The target was a bacterial methylated-DNA--protein-cysteine methyltransferase, a protein that repairs alkylated DNA. Its site combined loops near the N terminus with a helix near the C terminus, forming a hydrophobic patch with a charged rim.

Target sequence: MKIGYDIYDSPIGLIHVVVDEIGARKVEIFEEDWIKYKNKHEFILKDVELCKDVILQLDEYFKGKRKNFSIPLSIEGTQFRKKVWEALQDIPYGETRNYLQIAEAIGNPKAVRAVGQANRSNQLPIIIPCHRVIGKSGNLVGFAGNRTPTQKLLLEIEGVNVDK

Starting nanobody (VHH) sequence: EVQLVESGGGLVQPGRSLTLSCAASGFTVDLLLMTWYRQAPGKQRELVAFIRKEWIKYADSVKGRFTISRDNAKNSIYLQMNSLRPEDTALYYCAAFPGGGGGYPEPQFYWGQGTQVTVSS

In silico complex, binder last:
């Protein structure tokens, strides 16, 4: 099976991407999480060619030249989690939603806690824009296990003012 | 210990120019995301510009008028503000974001105390 990784040196630090023959499988923003992932998947070797389209689109995003990703996704999860991740992809660049709005969009307004858990389990941050989900009062919550300074930067790159 | 010290603020007339400086200690400015933020009275603090390596970004409201730069020898960043307007009046903050890795448990911003810029006739 064709699978590889590459590294993108972004304004927010090193971003590791994993791509398989279906598409983008993993985006890892935090080094400690990448070390854990790589330790469990040592067979995945660096493959610049396989990852080049994902790297190019990330570069265009951070340079302000891309607002939407056109990348096939290789994601795994329950039907519920997949519905949440699809709803996240519908949030336009430069806009935000709260967890209740996402729960309503998937037809399950009582599942706010579970939506939050699905948002935190996102395999493809940035590409699937979990950073665009914030609290009802505008507070930063739930991005990558409370990595709120990184969420703030991603939103500010998109022109969303966040004072938290 | 990380310290950021802003200077260069003041009172200027509209249309004039001003240069802000931010001197850093406890880290090197060329490796981290360095930022300028501003906060007008009663408003949220907003991003003005950032710089890391070749990455430079400006808020739409300041594009073409403001320039961020870095001087590695002085371990400092600057904000050149041209064609100043009354709406640029704010407390300007320097901040650093070290990113992932390193000895930090979580990435976080390190903030200066700010320098006041007042643009008024």

All structures and binding outcomes here were predicted by computer, not measured. Numbering is sequential along each chain and follows no antibody scheme.

Initially, the binder's L33, F50 and F97 covered the patch around target P11, L153 and I157, while its R52 and K53 formed salt bridges with target D9. Each trial mutated the parent sequence, meaning the best design so far.

Trial 1 combined L to I at position 33, in CDR1, with G to L at position 100, in CDR3. Predicted binding moved downward, and the parent sequence stayed. L100 reached target I29 and F30, but I33 traded target L153 for I12, and binder F50 left target I157. Loosening the hold on the helix may have outweighed the new loop contacts.

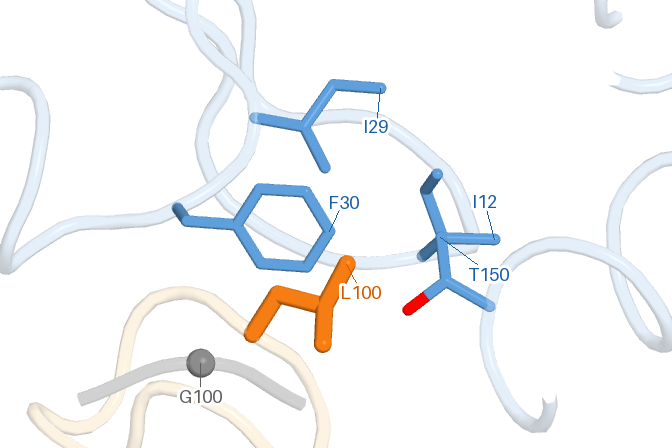
G to L at position 100, with the old side chain gray, the new one orange, and target I12, I29, F30 and T150 blue. Only one of the repeated predictions is pictured each time, with dashes for its possible hydrogen bonds; a bond that most other predictions lack is treated as absent in the text.

Trial 2 changed W to F at position 55, in CDR2, and G to S at position 100. The model suggested enhanced recognition, and both mutations were kept. The smaller ring still lay against target Y8, P11, F62 and K63, though it lost tryptophan's hydrogen bond to the D9 backbone. Serine met target F30 and bonded to the E31 backbone, perhaps anchoring a glycine-rich loop.

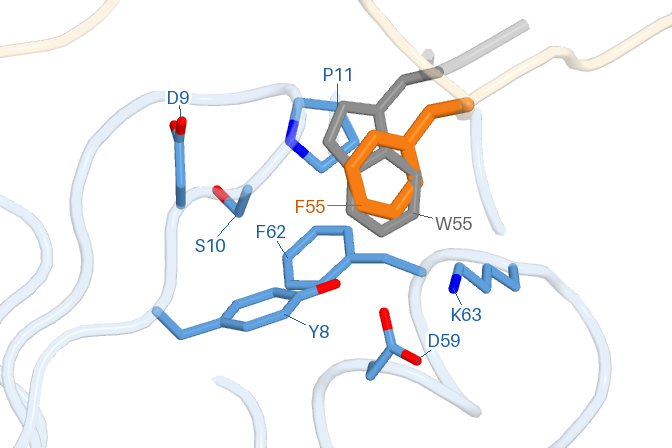
W to F at position 55, among target Y8, P11, F62 and K63.

Trial 3 changed R to N at position 52 and K to Y at position 53, both in CDR2. In silico, affinity declined sharply, and the variant was discarded. It could not be placed reliably on the target, but removing both positive partners of target D9 was a plausible cause.

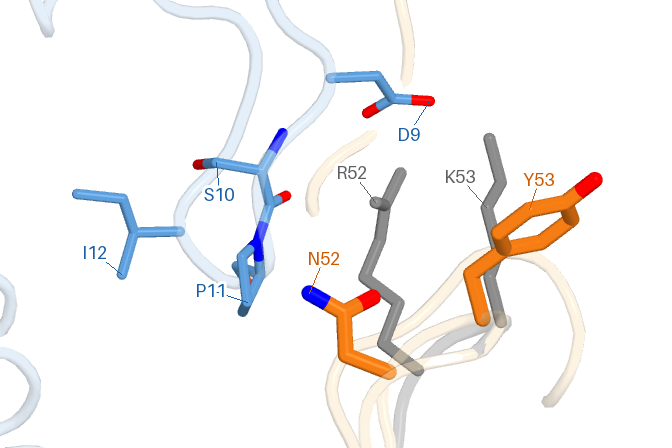
R to N at position 52 and K to Y at position 53, overlaid on the parent's pose near target D9 to I12.

Trial 4 paired R to Y at position 52 with P to A at position 98, in CDR3. Predicted binding rose, and both were carried forward. Tyrosine replaced the salt bridge to target D9 with a hydrogen bond and lay along D9, S10 and P11; aromatic rings often pack well against proline. Neither residue at position 98 made lasting contact, although alanine might have helped through loop shape.

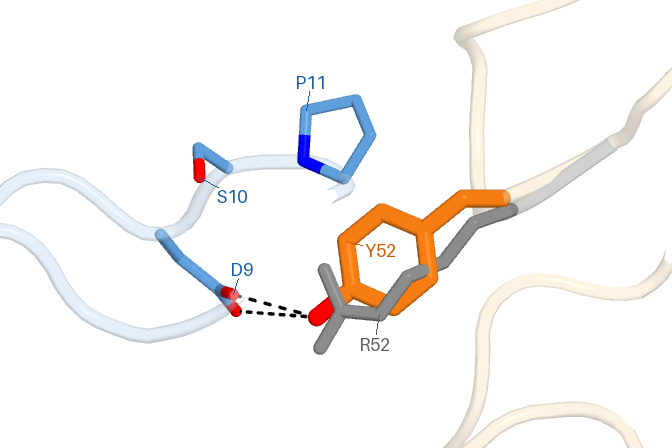
R to Y at position 52, beside target D9, S10 and P11.

Trial 5 changed L to F at position 33 and F to P at position 50, in CDR2. The model suggested hindered recognition, so neither was kept. F33 extended from target L153 to P11 and I157, but P50 gave up I157, and binder Y52 lost target D9. Proline, which lacks a backbone NH, may have distorted the base of CDR2.

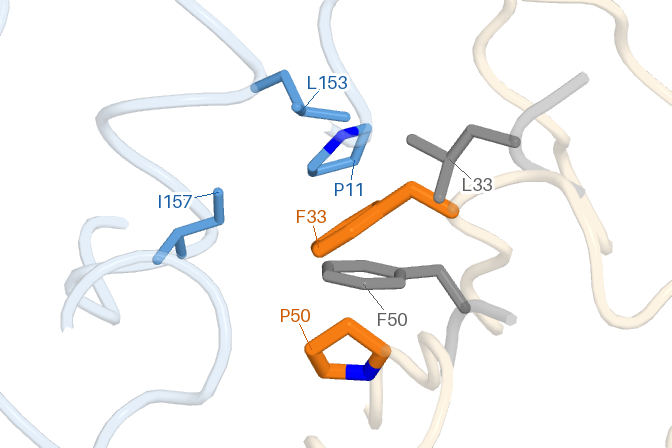
L to F at position 33 and F to P at position 50, with target P11, L153 and I157.

Trial 6 reverted Y to R at position 52 and S to G at position 100. Computed affinity was on par with the parent sequence, which was retained. Arginine recovered its salt bridge to target D9 and its bond to the S10 backbone, while glycine released target F30 and E31. Either the effects offset each other or neither mattered much.

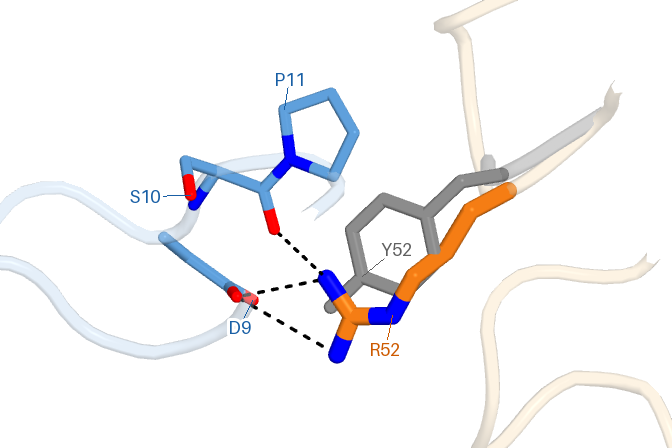
Y to R at position 52, beside target D9, S10 and P11.

Trial 7 combined F to N at position 50 with F to T at position 97, in CDR3. Predicted binding fell steeply, and both were dropped. F97 had spanned target I12, P149, T150 and L153, whereas threonine reached only L153, and N50 lost target I157. The smaller polar side chains probably left the hydrophobic patch poorly covered.

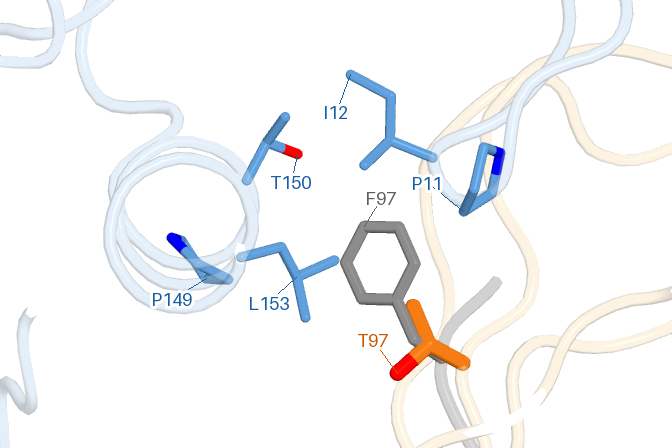
F to T at position 97, facing target I12, P149, T150 and L153.

Trial 8 changed L to T at position 33 and G to Q at position 99, in CDR3. The model indicated enhanced recognition, and this became the parent sequence. Threonine preserved contact with target L153 and added a hydrogen bond to the P11 backbone. Where glycine had only grazed the target, glutamine settled against I12, G13 and F30 and bonded to T150 and the I12 backbone. Both joined packing to hydrogen bonding, so either could have contributed.

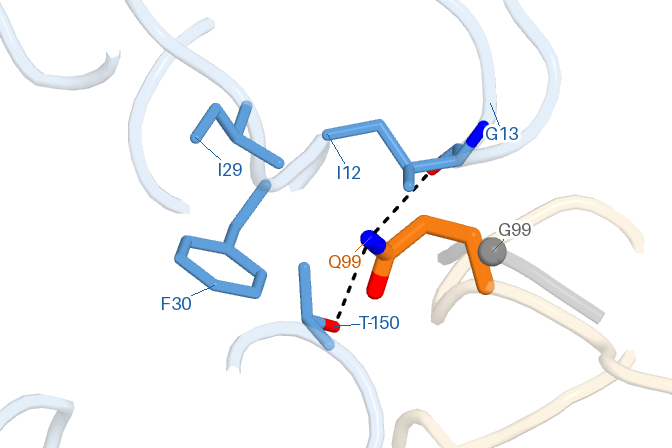
G to Q at position 99, among target I12, G13, F30 and T150.

Trial 9 changed K to Y at position 57, in CDR2, and F to E at position 109, in CDR3. In silico, affinity declined, and the pair was rejected. Y57 stayed against target I157 but moved its hydrogen bond to the E156 backbone. E109 exchanged packing against target K152 for a salt bridge, and binder Q99 lost its bond to target T150. The charge pair may not have repaid the cost of shedding water and losing a ring.

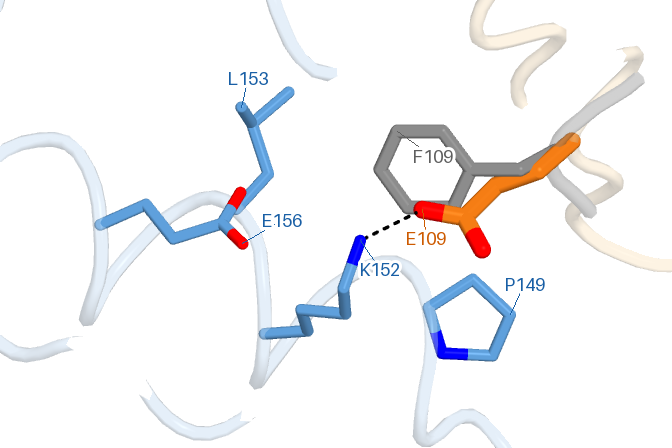
F to E at position 109, near target P149, K152, L153 and E156.

Trial 10 paired T to A at position 33 with S to G at position 100. Predicted binding went down, leaving the parent sequence in place. A33 touched target P11 but lost the backbone hydrogen bond and the L153 contact, while G100 lost the bond serine had by then formed with target E32. Removing these hydroxyl groups plausibly explained the decline.

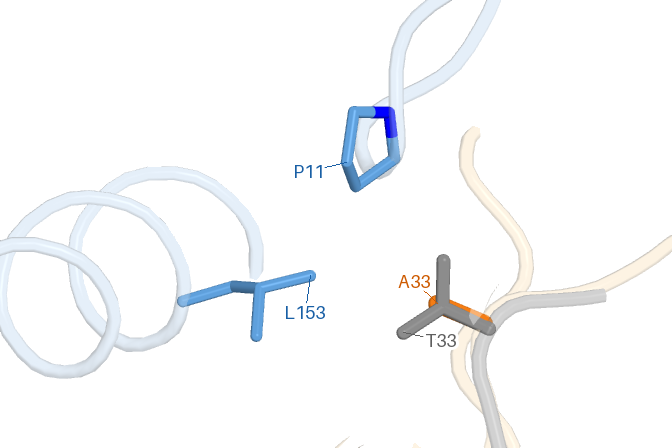
T to A at position 33, with target P11 and L153.

Trial 11 changed F to S at position 97 and F to T at position 109. The model suggested severely hindered recognition, and neither was retained. Neither small residue held a steady contact, whereas the rings had together covered target I12, P149, T150, K152 and L153. Binder Q99 also lost some of its contacts, suggesting that the rings helped seat CDR3.

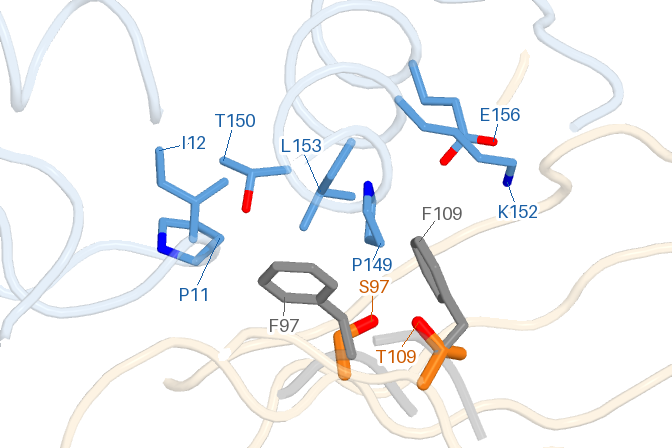
F to S at position 97 and F to T at position 109, facing target I12, P149, K152 and L153.

Trial 12 changed Y to Q at position 52 and P to D at position 107, in CDR3. Computed affinity dropped far below that of the parent sequence, which stood. No dependable binding arrangement emerged, so new contacts could not be assigned. Losing the ring along target D9 to P11, or the rigid proline against target R147, could have been responsible.

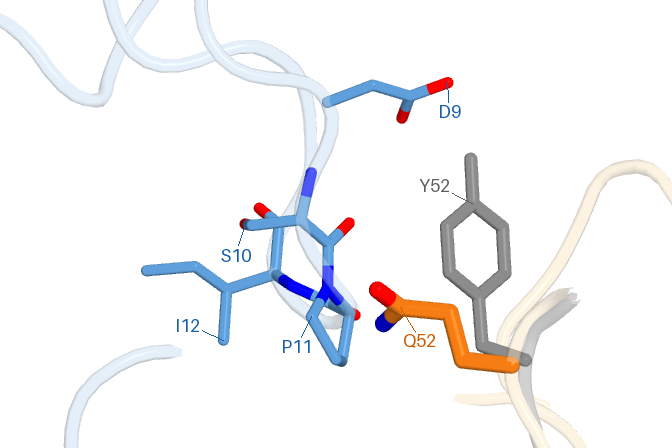
Y to Q at position 52, overlaid on the parent's pose near target D9 to I12.

Trial 13 combined E to D at position 54, in CDR2, with E to F at position 106, in CDR3. Predicted binding showed no clear shift, and neither was adopted. D54 kept the salt bridge to target K63 and avoided the like-charged target D59, but lost packing against K63. F106 leaned on target N146, which glutamate had only brushed. These rim positions appeared tolerant.

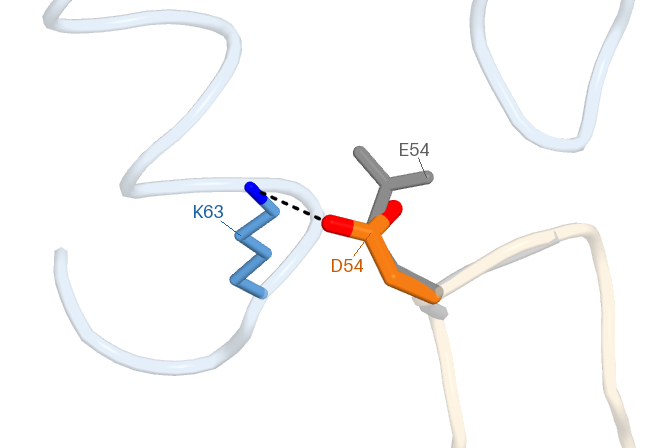
E to D at position 54, beside target K63.

Trial 14 changed F to L at position 50 and S to N at position 100. The model suggested little effect on recognition, so the parent sequence remained. Leucine lost target P11 but held I157, and asparagine bonded to the target's E31 backbone instead of E32. Each apparently preserved enough of its predecessor's chemistry.

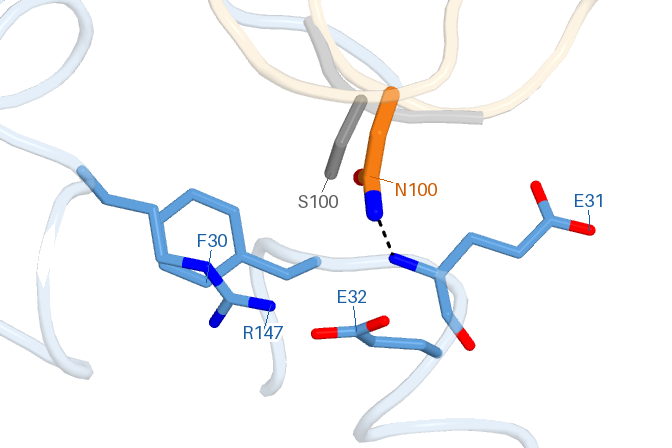
S to N at position 100, near target F30, E31, E32 and R147.

Trial 15 changed F to N at position 97 and P to Y at position 107. In silico, affinity declined greatly, and the variant was set aside. Y107 added target F30 and P149 to the R147 contact, but N97 merely skimmed target P11 and L153. Extra packing at the edge seemingly could not replace the central ring.

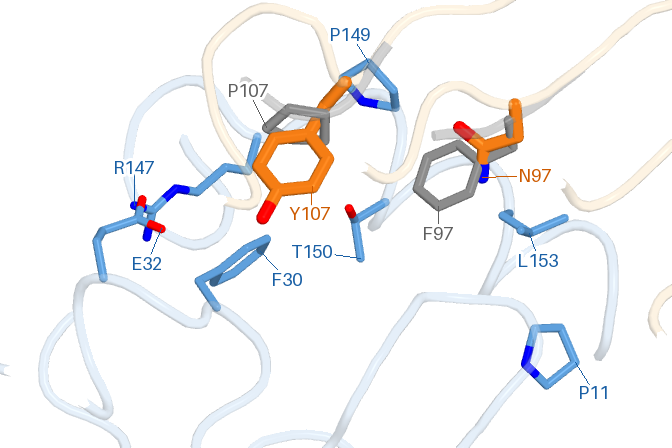
F to N at position 97 and P to Y at position 107, with target P11, F30, R147, P149 and L153.

Trial 16 reverted Y to R at position 52 and Q to G at position 99. Predicted binding decreased, and neither was kept. Arginine again paired with target D9, while glycine surrendered glutamine's packing and its bonds to target I12 and T150. Because arginine had been tolerated in trial 6, losing Q99 was the likelier cause.

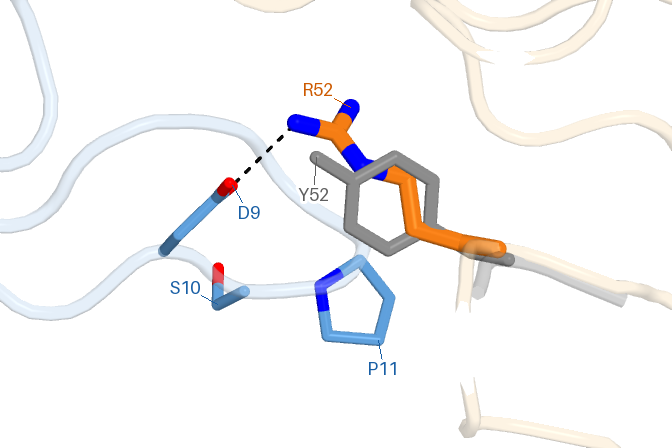
Y to R at position 52, next to target D9, S10 and P11.

The best design came from trial 8 and carried T33, Y52, F55, A98, Q99 and S100. Its predicted binding was far better than that of the starting nanobody, and its interface was modelled with confidence.

Final sequence: EVQLVESGGGLVQPGRSLTLSCAASGFTVDLLTMTWYRQAPGKQRELVAFIYKEFIKYADSVKGRFTISRDNAKNSIYLQMNSLRPEDTALYYCAAFAQSGGGYPEPQFYWGQGTQVTVSS

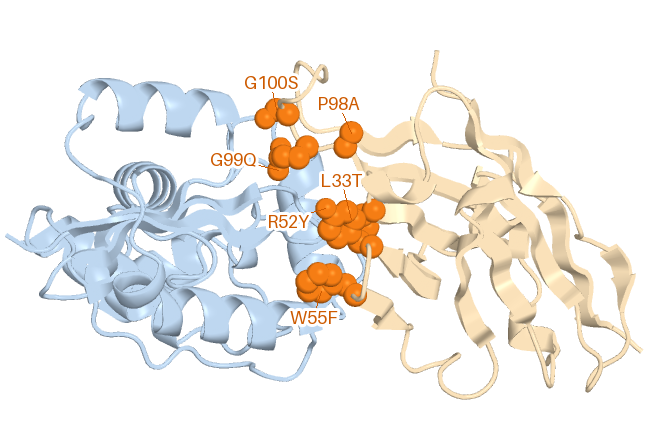
The final complex, with the target pale blue, the binder pale orange, and side chains that differ from the start as orange spheres.

Because mutations came in pairs, preferences at single positions remained inferences. The predictions favored a hydrophobic centre, with binder F97 over target I12, P149 and L153, F109 against target P149 and K152, and F or L at position 50 against target I157. In CDR2 they favored Y or R at position 52 and a positive K53, both facing target D9, and an aromatic F55 against target Y8 and F62. Around this centre they favored neutral hydrogen-bonding side chains, particularly binder T33 and Q99, which engaged the target's loop backbone. They argued against small polar residues at position 97, losing the ring at 109, proline or asparagine at 50, and amides at 52. Above all, they disfavored giving up central packing, even when new contacts appeared at the rim.